A methionine in one of the helices of mosquito (Culicidae) odorant-binding protein 56e lay at the heart of the site studied here, its flexible, sulfur-bearing side chain surrounded by three phenylalanines of a 71-residue minibinder. Binding was never measured, and every structure and outcome below came from a predictive model.

The target sequence was: MSVRAFLPLAMLALLQKTTMEQLQKTGEIMRTVCLGKSRASLDQVEALSRREEQLPEGKEIMCYANCVLEMMQAMRKGKVIVDSAIKQIDMMLPEDIAEPTVKAFNMCRNSADGIKNNCEAAYAFLKCNRDNNPKFFFA

The starting binder was: SEEERQKLFRLMFKAAAVMVDNNASEKQVKKMKKVFKKFADNLDGDMDDIIDDVFDVVEDVLEEQAKKEAQ

This is the structural model for those sequences.
């Protein structure tokens, strides 16, 4: 494939950790996709990242959370994929937010256990991480 | 495989970051959103088509930026 002749140089740039600005902008792409799939409202989505606010209720926002977590490879079919998620965090996130995020994922590894509905399971995991990560953010 | 899918997500994420740094147009960003949607819709599916789409979009953005810098 002719486009692949430029790949090695592009791949070197892609292996670097992201900046906070890059993380926020890519998060907006993920938000757009998961809003479309879940029909959650923007107000509900914005509330997810604010630890001081009450978590919104409803199937739509729970399925939004599931969409994001599955895309990030942190959850699949209602199960937390902790070891995979930690590896992704260590490779991708800025150093100052990676450590507390890894700690929270470990603390919350069983928070979705026994929950049959995938969206509800994802939301339980999100809630636990939000409660236990002082640097918590979400798309 | 699971490991390959994780690598693809990292590639997609970093590709989007590169696009932002290189002044990607709204049209180019919309193409990347379609790639992310295809990935989200096909979590257990074939990744080759998605990989090709990522490289196509990134190459387009980098070529356009290179043209602007040569002016």
């Amino acid at each position: 494939m002719s486009v692949r002749a430029f790949l090695p140089l592009a791949m070197l740039a892609l292996l670097q950790k992201t900046t906070m600005e890059q993380l926020q902008k890519t998060g907006e792409i993920m938000r757009t996709v998961c809003l479309g799939k879940s029909r959650a409202s923007l107000d509900q989505v914005e509330a997810l990242s604010r630890r001081e606010e009450q978590l919104p209720e409803g199937k739509e926002i729970m399925c939004y959370a599931n969409c994001v977590l599955e895309m990030m490879q942190a959850m699949r079919k209602g199960k937390v994929i902790v070891d995979s998620a930690i590896k992704q965090i260590d490779m991708m996130l800025p150093e100052d937010i990676a450590e507390p995020t890894v700690k929270a994922f470990n603390m919350c590894r069983n928070s979705a256990d026994g929950i049959k509905n995938n969206c509800e399971a994802a939301y339980a995991f999100l809630k636990c991480n939000r409660d236990n990560n002082p640097k918590f953010f979400f798309a | 495989s699971e490991e390959e899918r994780q690598k693809l997500f990292r590639l997609m994420f970093k590709a989007a970051a590169v696009m932002v740094d290189n002044n990607a147009s709204e049209k180019q960003v919309k193409k990347m959103k379609k790639v992310f949607k295809k990935f989200a819709d096909n979590l257990d599916g074939d990744m080759d088509d998605i990989i090709d789409d990522v490289f196509d979009v990134v190459e387009d953005v980098l070529e356009e930026q290179a043209k602007k810098e040569a002016q």

That methionine, M71, formed a hydrophobic surface with the target's I29, M30, M72 and M92. The binder had three helices. The first laid F9 and F13 on this surface and the second added F36 and F39, while the third reached the target's N-terminal segment through F55. At the rim, the binder's D41 and D44 formed salt bridges with the target's K37 and R76. Each round mutated the best binder so far, the working design, and was judged against it.

In the first round, K14Q ranked better. In the binder's first helix, K14 had rested on the target's L14 and T18 and donated a hydrogen bond to the backbone of Q16. The glutamine lay against the target's L15 instead. A neutral amide may be easier than a charge to accommodate beside these leucines, although several other contacts also rearranged. The mutation was carried forward.

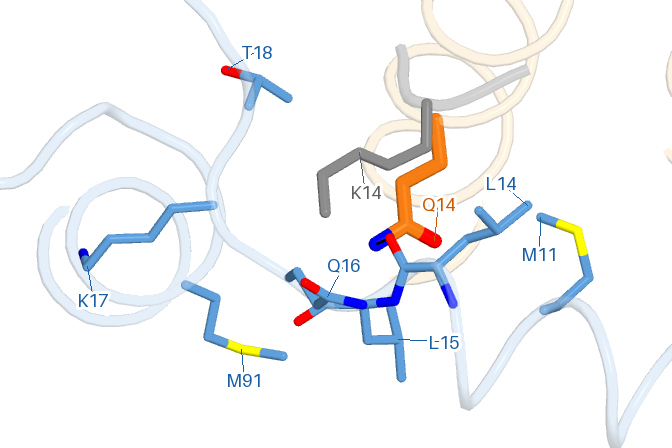
K14Q near target L14, L15, Q16 and T18, with the old side chain in gray, the new one in orange and target residues in blue. The close-ups each come from a single predicted structure, whose polar contacts are dashed; the description keeps to bonds found in a majority of the models.

D21E, in the second round, was computed to be strongly unfavorable. The aspartate, late in the first helix, had hydrogen-bonded to the target's Q22. Glutamate only grazed the target's E21, Q22 and K25, and the binder shifted. Since the charge was unchanged, the extra methylene probably put the carboxylate out of register with its partner.

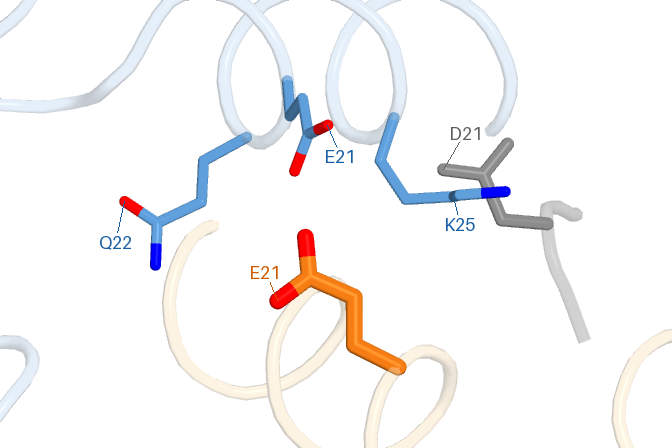
D21E beside target E21, Q22 and K25, with the old binder superimposed on the new pose.

The third round combined K7F, R10Q and A16V in the first helix and ranked far worse. The binder adopted a different pose, in which F7, replacing a lysine without a stable partner, met the target's F6, A10 and M91. R10 had hydrogen-bonded to the target's Q88 and lain along M91 and M92, whereas the shorter glutamine only rested on Q88. Position 16 exchanged the target's T26 for I29. Either the new aromatic group or the lost arginine could have favored the move, but the effects were not separable.

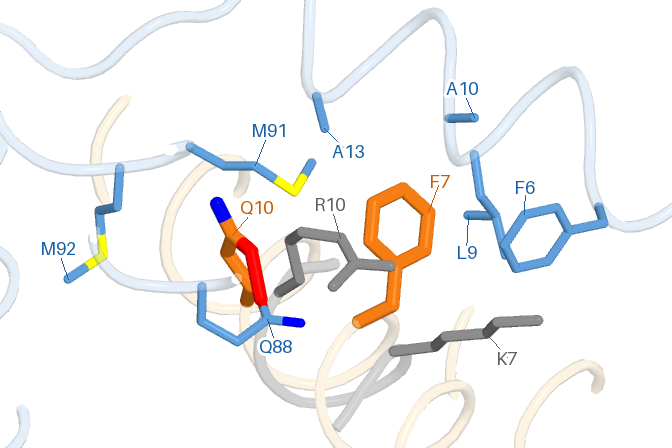
R10Q and K7F with target F6, A10, Q88, M91 and M92.

D52E left the ranking essentially unchanged in the fourth round. This third-helix aspartate had only brushed the target's R4, and glutamate found no lasting partner, as befits a peripheral position. The mutation was not kept.

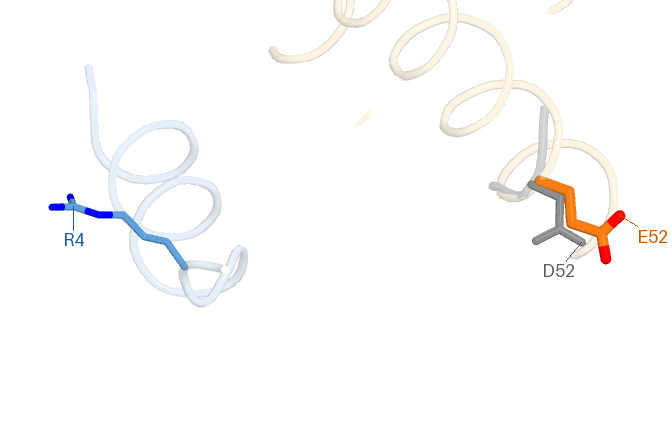
D52E and target R4.

In the fifth round, N23G was predicted to diminish binding. Neither residue, in the loop after the binder's first helix, touched the target consistently, so direct contacts did not explain the result. Glycine may have made the turn more flexible.

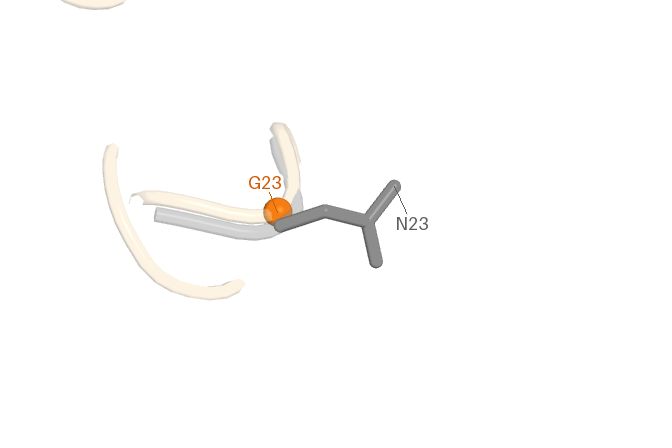
N23G, with no target residue near enough to draw.

Q65K ranked far worse in the sixth round. The third-helix glutamine had made no stable contact, but the lysine appeared in a different pose, near the like charge of the target's K25. Repulsion may have contributed, though it hardly explained why that pose arose.

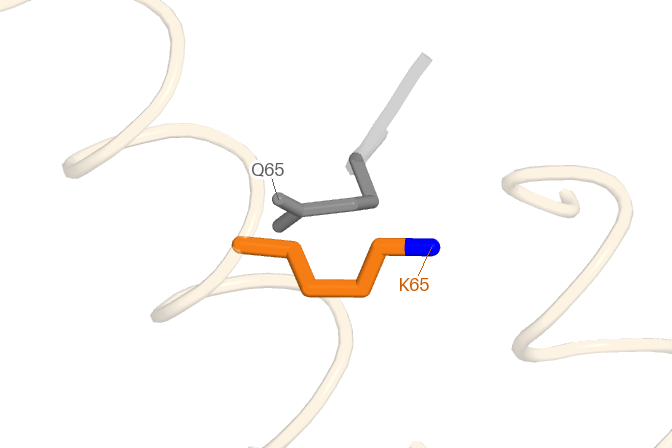
Q65K with the old binder superimposed on the new pose and no target residue near enough to draw.

The seventh round, with Q6M, F13M and V29I, was computed to be unfavorable. The binder's M6 spread over the target's Q73, S84, A85 and Q88 but lacked the hydrogen bonds Q6 had made to S84 and Q88. F13 had spanned the target's T18, L23, T26 and M92, while methionine reached only T26 and I29. Position 29, in the second helix, had no steady contact either way. The pose shifted, perhaps because flexible side chains had replaced both a polar anchor and a rigid ring.

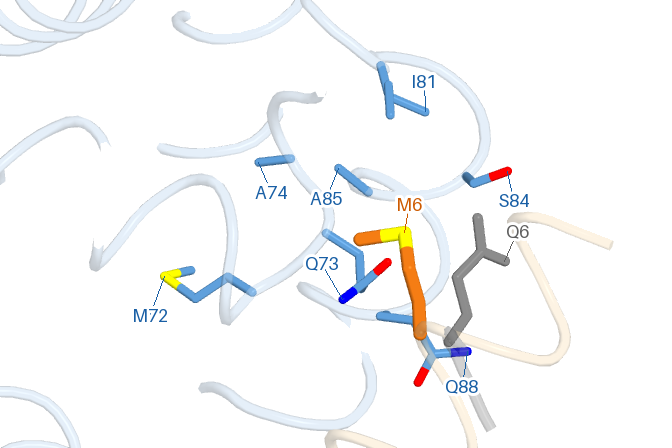
Q6M among target Q73, S84, A85 and Q88.

Together, Q6V, F9Y and F13L were predicted to diminish binding sharply in the eighth round. No reliable pose emerged, so only the former contacts could be interpreted. The binder's F9 had sat among the target's M30, M71, M72 and M92, where a tyrosine hydroxyl might be costly to bury. However, valine also removed the hydrogen-bonding side chain at position 6, and leucine the ring at position 13.

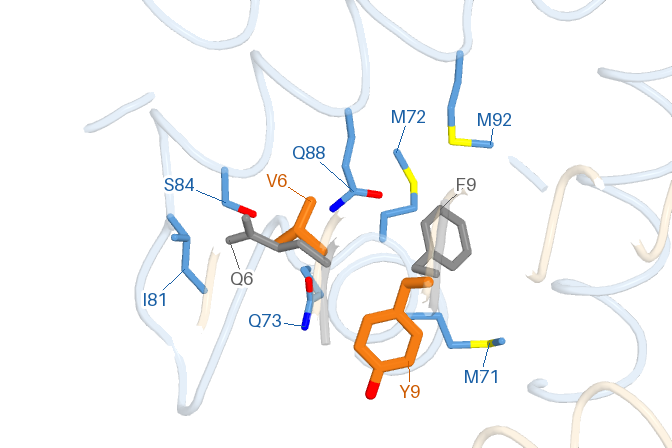
F9Y and Q6V near target M71, M72, S84 and M92.

R5M, K37R and A40L ranked far worse in the ninth round, and the binder could not be placed with confidence. Its R5 had hydrogen-bonded to the target's Q73, which methionine could not do in the same way. In the second helix, the binder's K37 had lain on the target's V33, and A40 against the target's K37. Enlarging both may have crowded this edge, but no single cause was established.

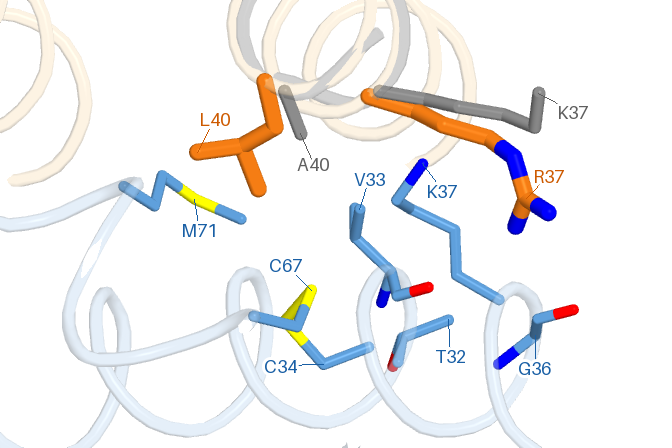
A40L and K37R near target V33, K37 and M71, with the variant superimposed on the earlier pose.

The tenth round brought D21P, K33N and F36E, a set computed to be highly unfavorable. The position of the binder was again uncertain. Its F36 had covered the target's T26, I29, M30 and M71, a largely nonpolar patch ill suited to a carboxylate. Proline removed the hydrogen bond to the target's Q22 and could have distorted the helix, while asparagine shortened a side chain that had lain on the target's I29 and T32.

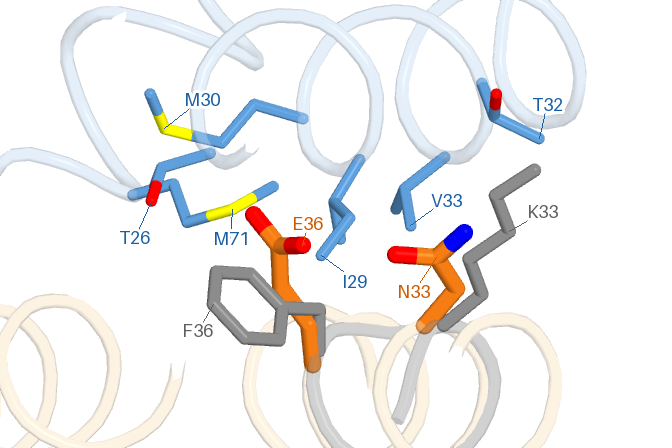
F36E and K33N near target I29, M30, T32 and M71, with the variant superimposed on the earlier pose.

In the eleventh round, V18L alone ranked far worse. This first-helix valine had no stable target contact in the working design, and leucine merely skimmed the target's A13 and Q22 in a different pose. Such sparse contacts left the size of the loss unexplained.

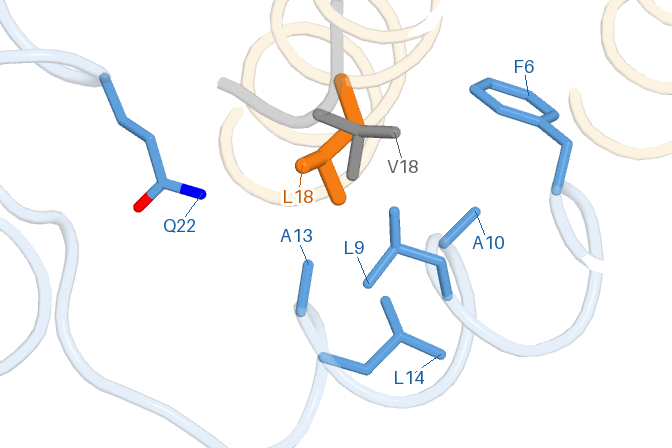
V18L near target A13, L14 and Q22.

A40M, L43Q and F55Y were computed to be about neutral in the twelfth round. The binder's M40 kept alanine's contact with the target's K37 and extended to E70 and M71. In the following loop, Q43 gave up leucine's hold on the target's E70 and R76. Y55 added the target's R4 and P8 to the existing L7 contact, and the binder's E59 paired with R4. Gains and losses may have canceled, and the working design stood.

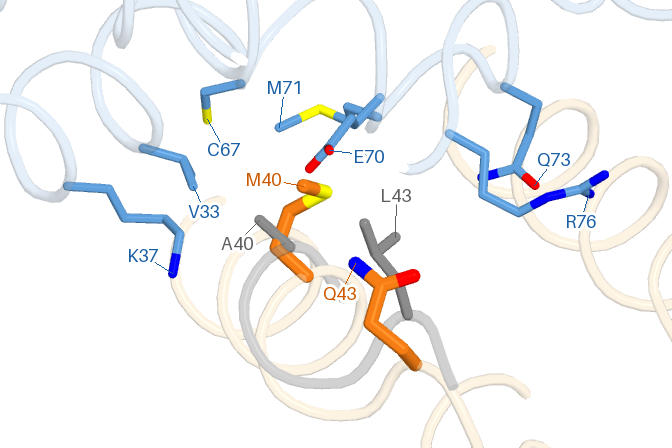
A40M and L43Q with target K37, E70, M71 and R76.

A40Q, in the thirteenth round, was predicted to diminish binding greatly. Alanine had fitted against the target's K37, but glutamine yielded no dependable pose. Because methionine had been accommodated here, albeit with other mutations, size alone was an unlikely cause. A polar amide may be poorly suited to the space near the target's V33 and M71.

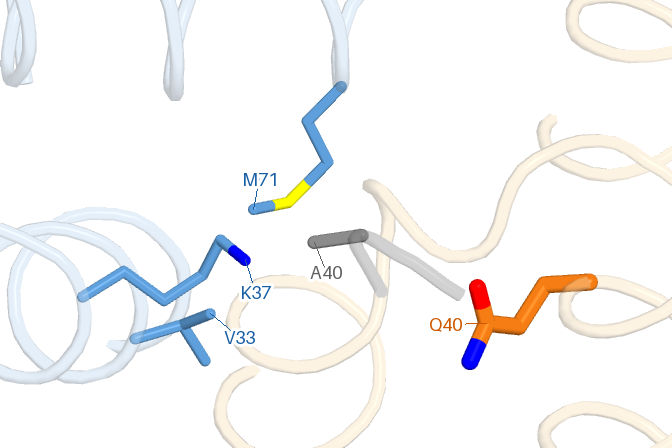
A40Q near target V33, K37 and M71, with the variant superimposed on the earlier pose.

The fourteenth round's F9N, R10K and A40G ranked far worse. The model settled on no convincing arrangement. Asparagine put a small polar group where F9 had met the target's methionines, lysine lacked the guanidinium that had bonded to the target's Q88, and glycine removed the methyl group facing the target's K37. Any of these might have contributed.

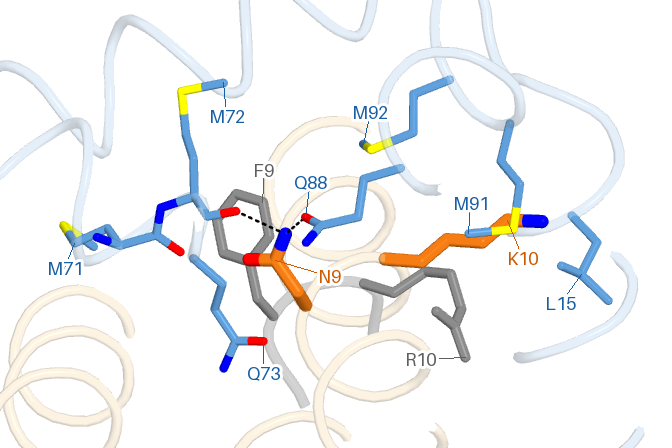
F9N and R10K near target M71, M72, Q88 and M92.

F9I, R10T and the reversion Q14K were computed to be strongly unfavorable in the fifteenth round. The binder's I9 retained the target's M71 and M72 but not M30 or M92. T10 touched only the target's M92, losing M91 and the hydrogen bond to Q88, and K14 scarcely reached the target's L15, Q16 and M91. The smaller side chains at positions 9 and 10 apparently underfilled the site, and the reversion presumably surrendered the earlier gain.

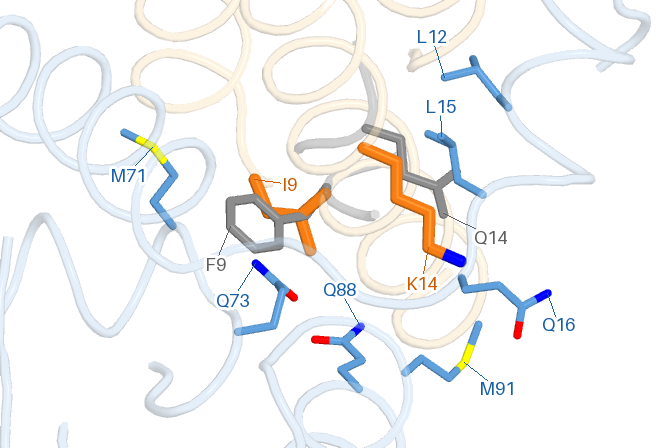
F9I and Q14K near target L15, Q16, M71 and M91.

In the sixteenth round, A16V, K33E and D52E were predicted to boost binding. Where A16 had touched only the target's T26, valine also engaged K25 and I29, and the binder's V29 now met I29 as well. E33 kept lysine's contacts with the target's I29 and T32, and its negative charge may have suited a helix bearing K25 and K37. E52 had no stable contact and had been neutral alone, which pointed to the other two mutations without distinguishing between them. A16V had also appeared in the third round's poorly ranked set, a reminder that a combination says little about each member. All three mutations entered the working design.

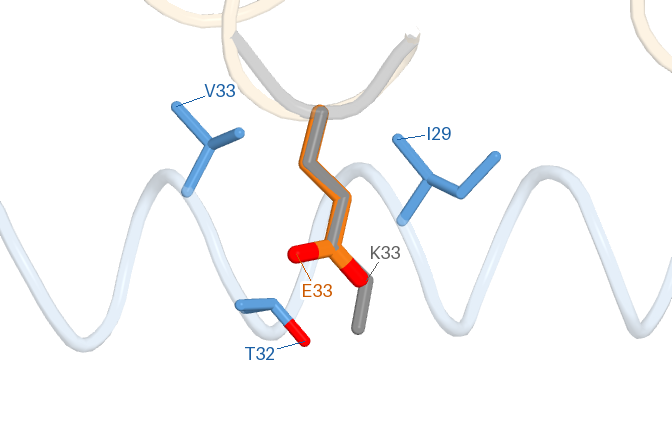
K33E beside target I29, T32 and V33.

Q6F, F13L and F55A ranked about level with that design in the seventeenth round. The binder's F6 traded the hydrogen bond to the target's S84 for packing against S84, K87 and Q88. L13 held the target's T26 and M92 but released T18 and L23, and A55 lost the target's L7. The new ring may have offset these losses, and none of the three original residues appeared indispensable. The set was not adopted.

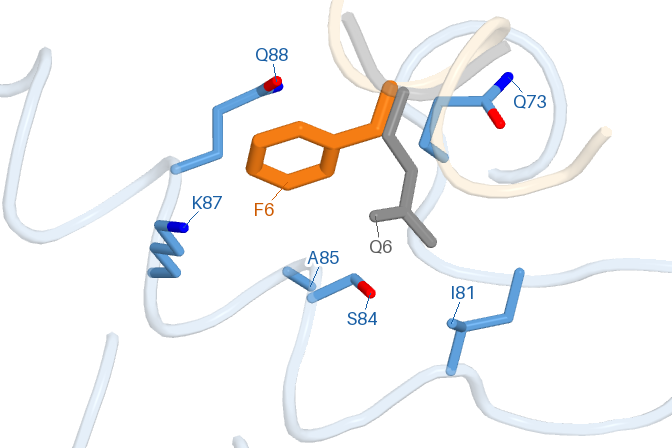
Q6F among target Q73, S84, K87 and Q88.

The best design overall was therefore that of the sixteenth round, carrying K14Q, A16V, K33E and D52E. It ranked far better than the start and had a confidently predicted interface, in which Q14 hydrogen-bonded to the backbone of the target's L14.

Its sequence was: SEEERQKLFRLMFQAVAVMVDNNASEKQVKKMEKVFKKFADNLDGDMDDIIEDVFDVVEDVLEEQAKKEAQ

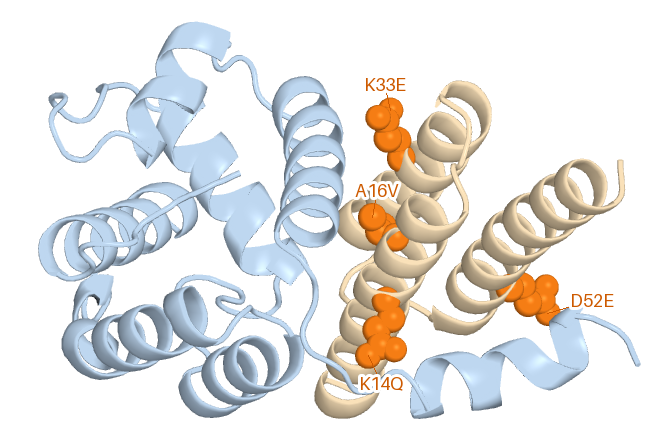
The final complex, with the target in pale blue, the binder in pale orange and side chains that differ from the start as orange spheres.

The predictions favored a binder that covered the target's M30, M71 and M72 with phenylalanines at positions 9, 36 and 39, and laid a long arginine at position 10 along Q88, M91 and M92. Every replacement of F9, R10 or F36 ranked far worse, though always alongside other mutations, and F39 went untested. Position 13 suited a large hydrophobic residue reaching the target's T26 and M92, while positions 6 and 55 seemed more permissive.

Around this core, the model preferred neutral glutamine to lysine at position 14, a short aspartate at position 21 for the target's Q22, and valine at position 16 together with glutamate at position 33 against the target's I29. The binder's D41 and D44, never varied, paired with the target's K37, R76 and K77. The predictions argued against polar groups in the methionine patch, glutamine at position 40 and a longer acid at position 21. They also disfavored leucine at position 18, glycine at 23 and lysine at 65, even though the residues replaced had no steady contact with the target.